# An antibody Fv against YdfA: side chains at the interface

Target, the bacterial protein YdfA: MDEERVFSLSYEQLTRFAERRIRECNLDSQGAIYLCESAKAGAVLIFWHELAINGYASMNAIKRQELIDADFQRLRKLIWPEDDR

Starting antibody Fv, heavy-chain and light-chain variable domains: VH: EVQLQESGPSLVKPSQTLSLTCSVTGDSFEFNVWSWIRKFPGNKLEYMGYIFYNDKTEYHPSLKSRISITRDTSKNQHYLQLSSVTTEDTATYYCANFLLGYWGEGTLVTVSA VL: DIVLTQSPATLSVTPGDSVSLSCRASQSVSNYLHWYQQKSHESPRLLIKYATTLESGIPSRFSGSGSGTDFTLSINSVETEDFGMYFCQQLGGDPVTFGGGTKLEIK

Here is the predicted structure of the unmutated complex.
Amino acid sequence: MDEERVFSLSYEQLTRFAERRIRECNLDSQGAIYLCESAKAGAVLIFWHELAINGYASMNAIKRQELIDADFQRLRKLIWPEDDR
Amino acid sequence: EVQLQESGPSLVKPSQTLSLTCSVTGDSFEFNVWSWIRKFPGNKLEYMGYIFYNDKTEYHPSLKSRISITRDTSKNQHYLQLSSVTTEDTATYYCANFLLGYWGEGTLVTVSA
Amino acid sequence: DIVLTQSPATLSVTPGDSVSLSCRASQSVSNYLHWYQQKSHESPRLLIKYATTLESGIPSRFSGSGSGTDFTLSINSVETEDFGMYFCQQLGGDPVTFGGGTKLEIK
């Protein structure tokens, strides 16, 4: 079995990359197009979250979880606003 | 990892209301969009409608007067009701997520006097 | 409604042949076009999303091309497990619609 290769990104870099991809989706659209675009953006958010929670190997878990939760809610609102007017 | 299962009667009489339930397991996202599709004899597929995370619905225009899609998030279920059925509503009914990456097994519903 | 016309209706081939299936939209759907496979007594399976993106777990012998109104699903070296129905679906206009399907069958 091959050895695992290690690379690093800061949490801030990872979050910026995710936000960029989410904002590139056409989330101002409506109907079926919006549902397609929000599904794409949602996949980015889910992947970012998985990387974020697994990337905290040596950090204060409670403090970092609060940060991750705050950014998750902020990014989620870019995709699915609370009000659908 | 997401599994869907349709349930309901397999035989419905004309003029009655067809009622089906979709039970979803393995999905924890409240913002999923769930849909109903039917396959007619002869392999024609029709996208019937869907329900959003905020209970907004979108229906195929030809069904809009007869269709209702609802959900119960506490049971992780969504429901199809199609009123005033005729023999032309005989089909295999599927529930699925909006993008149709996850489909139920389908249930054949026959409308017959 | 946006009409999707699939051709041919039936395609008879020998395993090992390479084939192309056509889907034409009555108006532009951009890249919001998906391809599904449905074998007898099974639920449809997503193959290609957004015209060209291969779904995870789908063999690389499947590929999609096109945008706008003309789309193609290609199968390089058909295997016996590939026989069945193939449907295109557009999500670029409301309501969402499907094509009439192409049956891929053994010669």
């Amino acid at each position: 079995m091959d050895e695992e290769r290690v690379f690093s990104l800061s949490y801030e870099q990872l979050t910026r990359f995710a936000e960029r991809r989410i904002r590139e989706c056409n989330l101002d659209s409506q109907g079926a197009i919006y549902l397609c675009e929000s599904a794409k953006a949602g996949a980015v958010l889910i992947f970012w979250h998985e990387l974020a929670i697994n990337g905290y190997a040596s950090m204060n878990a409670i403090k970092r979880q609060e940060l991750i939760d705050a950014d998750f809610q902020r990014l989620r609102k870019l995709i699915w606003p609370e009000d659908d007017r | 990892e997401v599994q869907l299962q349709e349930s309901g009667p397999s035989l419905v009489k004309p003029s009655q209301t067809l009622s089906l339930t979709c039970s979803v397991t393995g999905d924890s996202f409240e913002f999923n969009v769930w849909s109903w599709i039917r396959k007619f004899p002869g392999n024609k597929l029709e996208y019937m409608g869907y329900i959003f995370y905020n209970d907004k619905t979108e229906y195929h225009p030809s069904l809009k007067s007869r269709i209702s899609i609802t959900r119960d998030t506490s049971k992780n279920q969504h429901y199809l009701q199609l009123s005033s059925v005729t023999t032309e509503d005989t089909a295999t009914y599927y529930c699925a997520n909006f993008l149709l990456g996850y489909w139920g097994e389908g249930t054949l519903v026959t409308v017959s006097a | 409604d946006i009409v999707l016309t699939q051709s041919p209706a039936t395609l008879s081939v020998t395993p090992g042949d390479s084939v192309s299936l056509s889907c034409r939209a009555s108006q532009s759907v951009s890249n919001y076009l998906h391809w599904y496979q449905q074998k007898s007594h099974e639920s449809p399976r997503l193959l290609i999303k957004y015209a060209t993106t291969l779904e995870s777990g789908i063999p690389s012998r499947f590929s999609g091309s096109g945008s706008g109104t003309d789309f193609t699903l290609s199968i390089n070296s058909v295997e016996t497990e590939d026989f069945g129905m193939y449907f295109c679906q557009q999500l670029g206009g409301d309501p969402v619609t499907f094509g009439g399907g192409t049956k891929l069958e053994i010669k």

The site had two main parts. One was a helical stretch of the target from Ala32 to Lys40. Its Leu35 was surrounded by heavy-chain Val33, Tyr50, Phe52 and Phe98, and its Cys36 by heavy-chain Leu99 and light-chain Tyr32, Tyr50 and Leu91. The other comprised the target's Arg76 and a loop from Trp80 to Asp84 that ends in acidic residues. It faced heavy-chain Phe31, Tyr53 and Asn54, while heavy-chain Phe29 touched the target's Ile46.

All structures and binding outcomes here are predictions from modeled interfaces, not measurements. Numbering runs sequentially along each chain and follows no antibody scheme. Each variant was built on the baseline, the best design up to that point, and compared with it.

## Around the Leu35–Cys36 helix

Heavy-chain N54L + heavy-chain F98H + light-chain G92E yielded a binder predicted to grip the target far less firmly than the starting design. In the baseline, heavy-chain Asn54 hydrogen-bonded to the target's Asp84, heavy-chain Phe98 lay against Ala32 and Leu35, and light-chain Gly92 grazed Ile33. Leucine cannot make that hydrogen bond, while histidine and glutamate bring polarity to a nonpolar surface. The variant had no reliable placement on the target, and the loss could not be assigned to any one change.

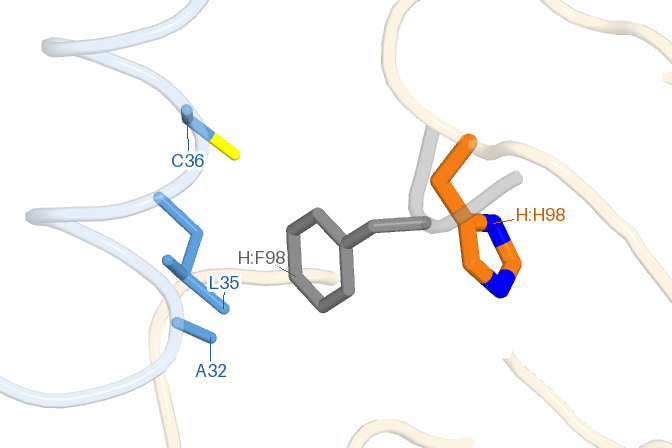
Heavy-chain F98H laid onto the earlier design's pose, with the old side chain in gray, the new one in orange and the target's Ala32, Leu35 and Cys36 in blue. These views use one predicted model apiece and draw its polar contacts as dashes; a bond that most other predictions lack is treated as absent in the text.

Introducing light-chain Y32L sharply lowered the predicted affinity. The tyrosine had done two jobs, resting against the target's Ile33 and Cys36 and hydrogen-bonding to Glu37. Leucine keeps the hydrophobic character but has neither the flat ring nor the hydroxyl. No dependable bound structure emerged, which suggested that hydrophobicity alone was not enough here.

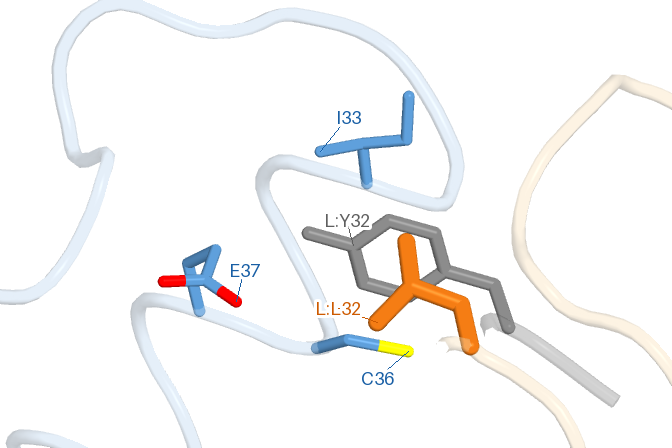
Light-chain Y32L beside the target's Ile33, Cys36 and Glu37.

Introduced together, heavy-chain F31L + heavy-chain F98K + light-chain Y32M gave a predicted affinity that was severely compromised. Three aromatic rings went at once: heavy-chain Phe31 from the target's Arg76 and Trp80, heavy-chain Phe98 from Ala32 and Leu35, and light-chain Tyr32 from Ile33, Cys36 and Glu37. Lysine would put a charge against nonpolar residues, and methionine cannot stand in for a hydroxyl. The binding geometry became uncertain, and the three effects could not be separated.

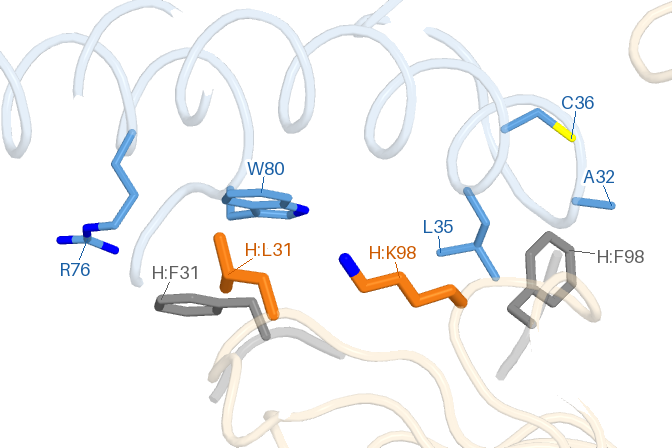
Heavy-chain F31L + F98K laid onto the earlier design's pose, with the target's Ala32, Leu35, Cys36, Arg76 and Trp80.

Light-chain G92L produced a binder expected to hold the target much less firmly. The glycine had only brushed the target's Ile33, and with leucine the complex could not be modeled with confidence. So slight a contact did not explain the loss. There may have been no room for a large side chain, or the loop may have needed a backbone shape that glycine adopts more easily.

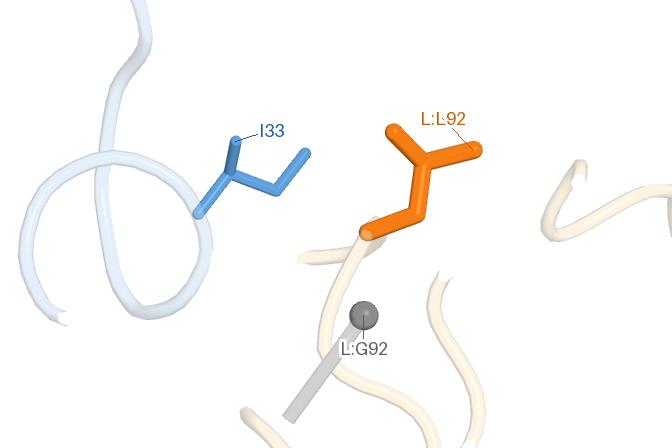
Light-chain G92L near the target's Ile33.

Introducing heavy-chain Y50R + heavy-chain F98S + light-chain D94E greatly reduced the computed affinity. Heavy-chain Tyr50 and Phe98 had both enclosed the target's Leu35, and light-chain Asp94 had hydrogen-bonded to the backbone of Ala32. Replacing two rings with a charged side chain and a small polar one plausibly left Leu35 poorly covered. With three changes and no trustworthy structure, that remained an inference.

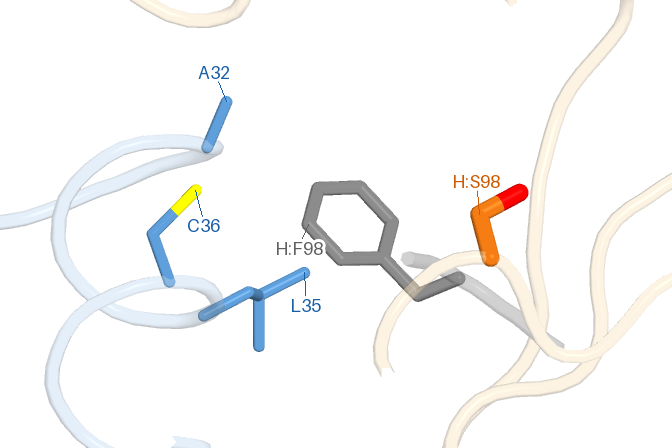
Heavy-chain F98S laid onto the earlier design's pose, next to the target's Ala32, Leu35 and Cys36.

With light-chain Y50A, the modeled affinity was badly compromised. This tyrosine had lain against the target's Cys36 and Lys40 and hydrogen-bonded to the Cys36 backbone. A broad ring can cover both a cysteine and the hydrocarbon stem of a lysine, a span that alanine's methyl group probably could not bridge. The variant found no convincing position, and the starting design remained the baseline.

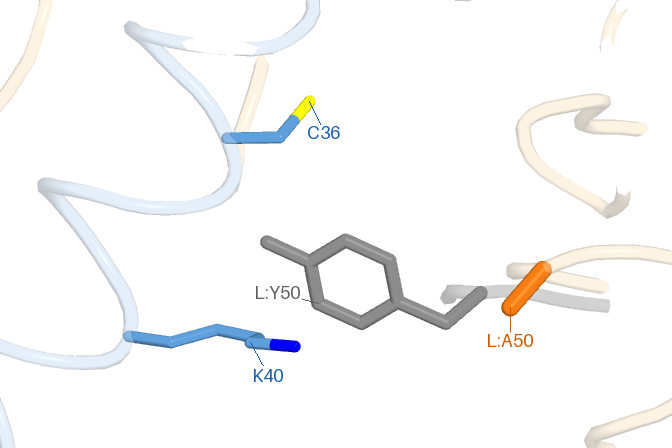
Light-chain Y50A with the target's Cys36 and Lys40.

## The acidic loop and the helix flanks

Heavy-chain N54R yielded a binder predicted to grip the target far more firmly. Asparagine had made a hydrogen bond to the target's Asp84. Arginine formed a salt bridge with that residue, lay along Glu82 and hydrogen-bonded to the Glu82 backbone. Its length and positive charge appeared well matched to the run of Glu82, Asp83 and Asp84. This variant became the baseline.

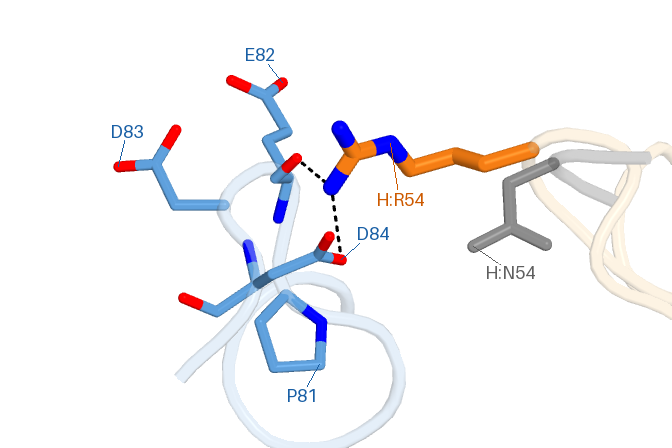
Heavy-chain N54R beside the target's Pro81, Glu82, Asp83 and Asp84.

Introducing light-chain Y32D steeply lowered the expected affinity, and the binder's position on the target became unclear. Aspartate removed the ring that had covered the target's Ile33 and Cys36, and would set a negative charge near Glu37, the tyrosine's hydrogen-bond partner. Repulsion may have contributed, but neutral leucine had also fared poorly, so loss of the tyrosine itself was the simpler explanation.

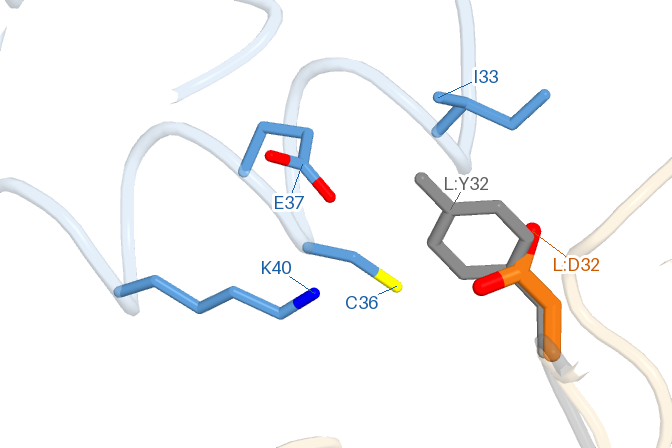
Light-chain Y32D laid onto the earlier design's pose, with the target's Ile33, Cys36, Glu37 and Lys40.

Introduced into the baseline, heavy-chain V33T + heavy-chain F52V + light-chain D94E gave a much poorer predicted affinity. Heavy-chain Thr33 still met the target's Leu35, as valine had. Light-chain Glu94 kept the aspartate's contact with Gly31 and its hydrogen bond to the Ala32 backbone. The visible difference was at heavy-chain position 52, where valine hardly reached the Leu35 that phenylalanine had pressed against. A thinner, more polar lining around Leu35 was a plausible cause, though none of these changes was tested alone.

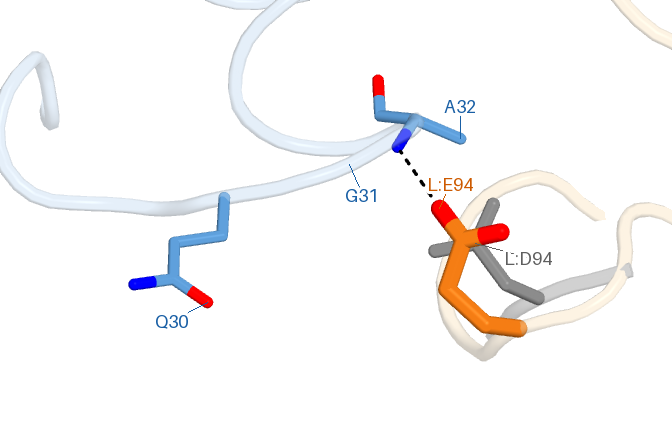
Light-chain D94E near the target's Gln30, Gly31 and Ala32.

Light-chain Y50V gave a binder expected to hold the target far more weakly, with no well-defined bound arrangement. In this baseline the tyrosine touched the target's Cys36 and Lys40 without its earlier backbone hydrogen bond. Valine offers more nonpolar bulk than alanine, yet it too fared badly. Together the two variants pointed to the ring's reach and flat face as the likely requirement. The baseline still carried only heavy-chain N54R.

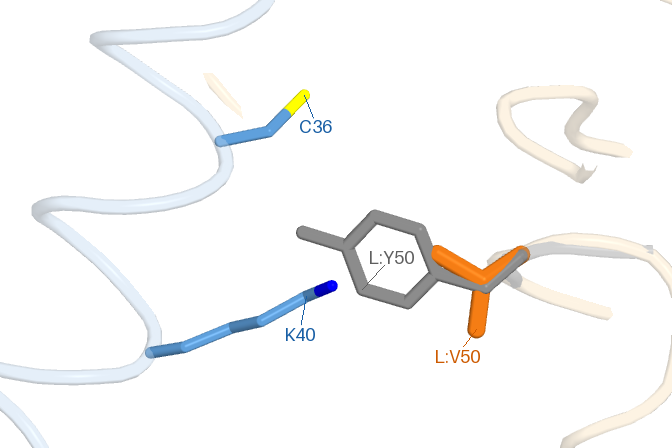
Light-chain Y50V laid onto the earlier design's pose, beside the target's Cys36 and Lys40.

## Arg76, Trp80 and the rim of Leu35

Introducing heavy-chain F31Y raised the predicted affinity. Tyrosine preserved the phenylalanine's contacts with the target's Arg76 and Trp80 and added a hydrogen bond to Arg76. An aromatic ring suits the flat faces of arginine and tryptophan, and the hydroxyl apparently supplied a polar partner without disturbing that fit. The change joined heavy-chain N54R in the baseline.

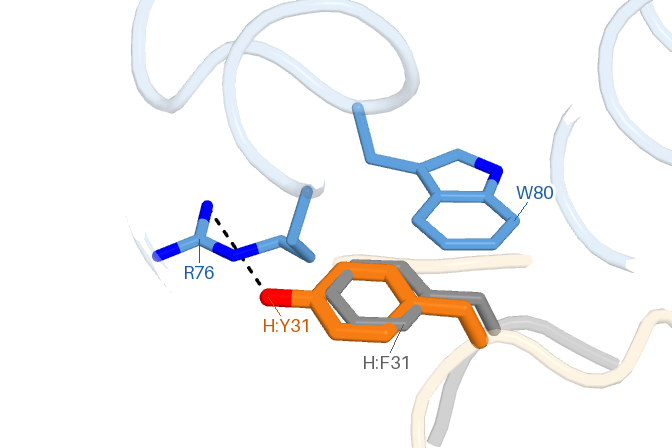
Heavy-chain F31Y against the target's Arg76 and Trp80.

Introduced next, heavy-chain V33N gave a computed affinity that was compromised. Asparagine still touched the target's Leu35, and heavy-chain Tyr50 even gained a hydrogen bond to the Ala32 backbone, so the contacts alone did not account for the decline. A polar amide may be costly to bury against leucine, a reading consistent with the earlier variant containing threonine here. Valine was retained.

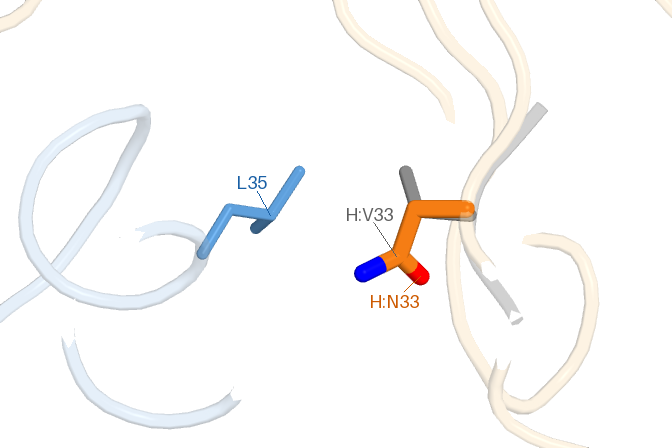
Heavy-chain V33N next to the target's Leu35.

Heavy-chain F98G yielded a binder predicted to grip the target much less firmly. The phenylalanine had spanned the target's Ala32, Leu35 and Cys36, and without it no credible complex was obtained. Glycine probably left a cavity and may also have loosened the loop. Histidine, lysine and serine had appeared here only alongside other changes, but this variant showed that losing the ring could suffice for a large predicted drop.

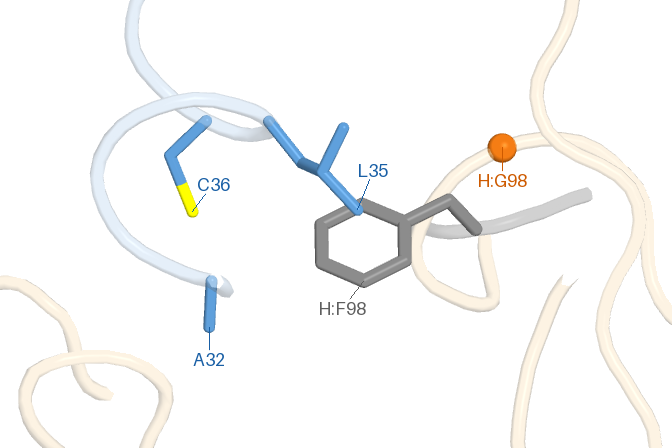
Heavy-chain F98G with the target's Ala32, Leu35 and Cys36.

Introducing heavy-chain Y53R lowered the modeled affinity. Tyrosine had rested on the target's Trp80 and Pro81 and hydrogen-bonded to the Pro81 backbone. Arginine kept the Trp80 contact and formed a salt bridge with Asp83, but gave up both interactions with Pro81 and came close to the positively charged Arg76. Those costs seemingly outweighed the new ion pair, even though the same residue had helped one position along. Tyrosine stayed in the baseline.

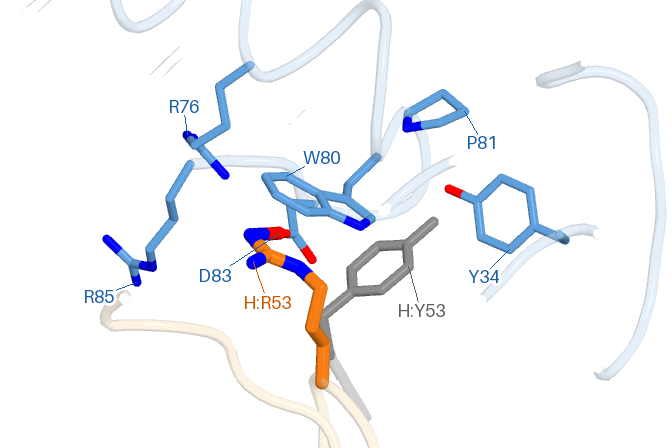
Heavy-chain Y53R among the target's Tyr34, Arg76, Trp80, Pro81, Asp83 and Arg85.

Introduced together, heavy-chain E58D + heavy-chain L99V + light-chain N31S gave a predicted affinity that was improved. Heavy-chain Leu99 had by then touched only the target's Ala39, whereas valine sat against Leu35 and Cys36. Heavy-chain Phe52 also picked up the target's Tyr34, while heavy-chain Phe98 lost Ala32. The other two changed positions had no persistent target contact before or after. A closer fit by the compact valine was a reasonable explanation, but it was not isolated, and all three changes were carried forward.

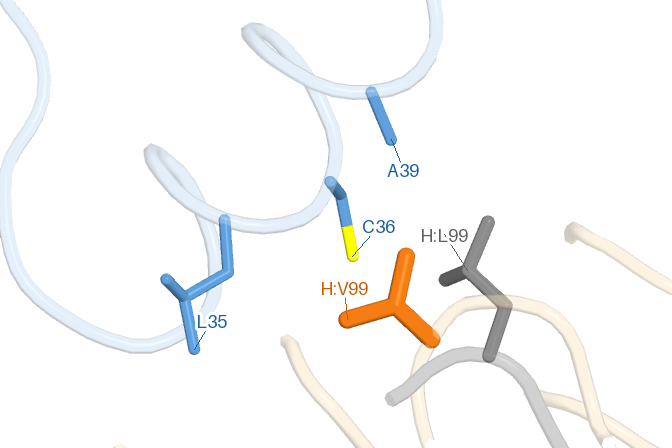
Heavy-chain L99V beside the target's Leu35, Cys36 and Ala39.

## The resulting complex

The best design overall carried heavy-chain F31Y + N54R + E58D + L99V and light-chain N31S. It was predicted to bind far better than the starting design, and its interface was modeled with confidence. Heavy-chain Arg54 kept its hydrogen bond to the target's Glu82 backbone and lay against Glu82 and Asp83, although the salt bridge with Asp84 was no longer seen.

Final sequence: VH: EVQLQESGPSLVKPSQTLSLTCSVTGDSFEYNVWSWIRKFPGNKLEYMGYIFYRDKTDYHPSLKSRISITRDTSKNQHYLQLSSVTTEDTATYYCANFVLGYWGEGTLVTVSA VL: DIVLTQSPATLSVTPGDSVSLSCRASQSVSSYLHWYQQKSHESPRLLIKYATTLESGIPSRFSGSGSGTDFTLSINSVETEDFGMYFCQQLGGDPVTFGGGTKLEIK

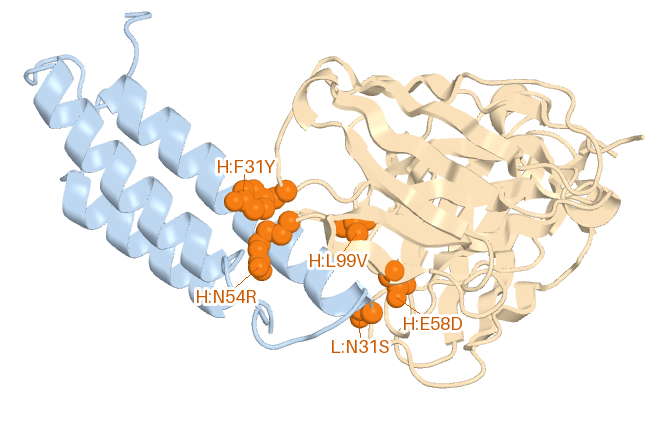
The whole final complex, with the target in pale blue, the binder in pale orange and the side chains that differ from the start as orange spheres.

## What YdfA asks of a binder

On the helix, the predictions favored a largely aromatic enclosure of the target's Leu35 and Cys36. Heavy-chain Phe98, light-chain Tyr32 and light-chain Tyr50 had the clearest support, since replacing any one alone caused a large predicted loss. Nonpolar valine was preferred at heavy-chain position 33, and glycine over leucine at light-chain position 92. Heavy-chain Tyr50, Phe52 and Val99 completed the lining, though their support came only from combined changes.

Around the target's Arg76 and Trp80, the predictions favored tyrosines at heavy-chain positions 31 and 53, pairing ring contacts with hydrogen bonds. At the acidic loop they favored a long, positive side chain, arginine, at heavy-chain position 54.

They argued against shrinking the rings that cover the helix, placing polar groups against Leu35, and trading the Pro81 contacts for a positive charge near Arg76. An added hydrogen bond or salt bridge accompanied a predicted gain only where the existing fit was preserved.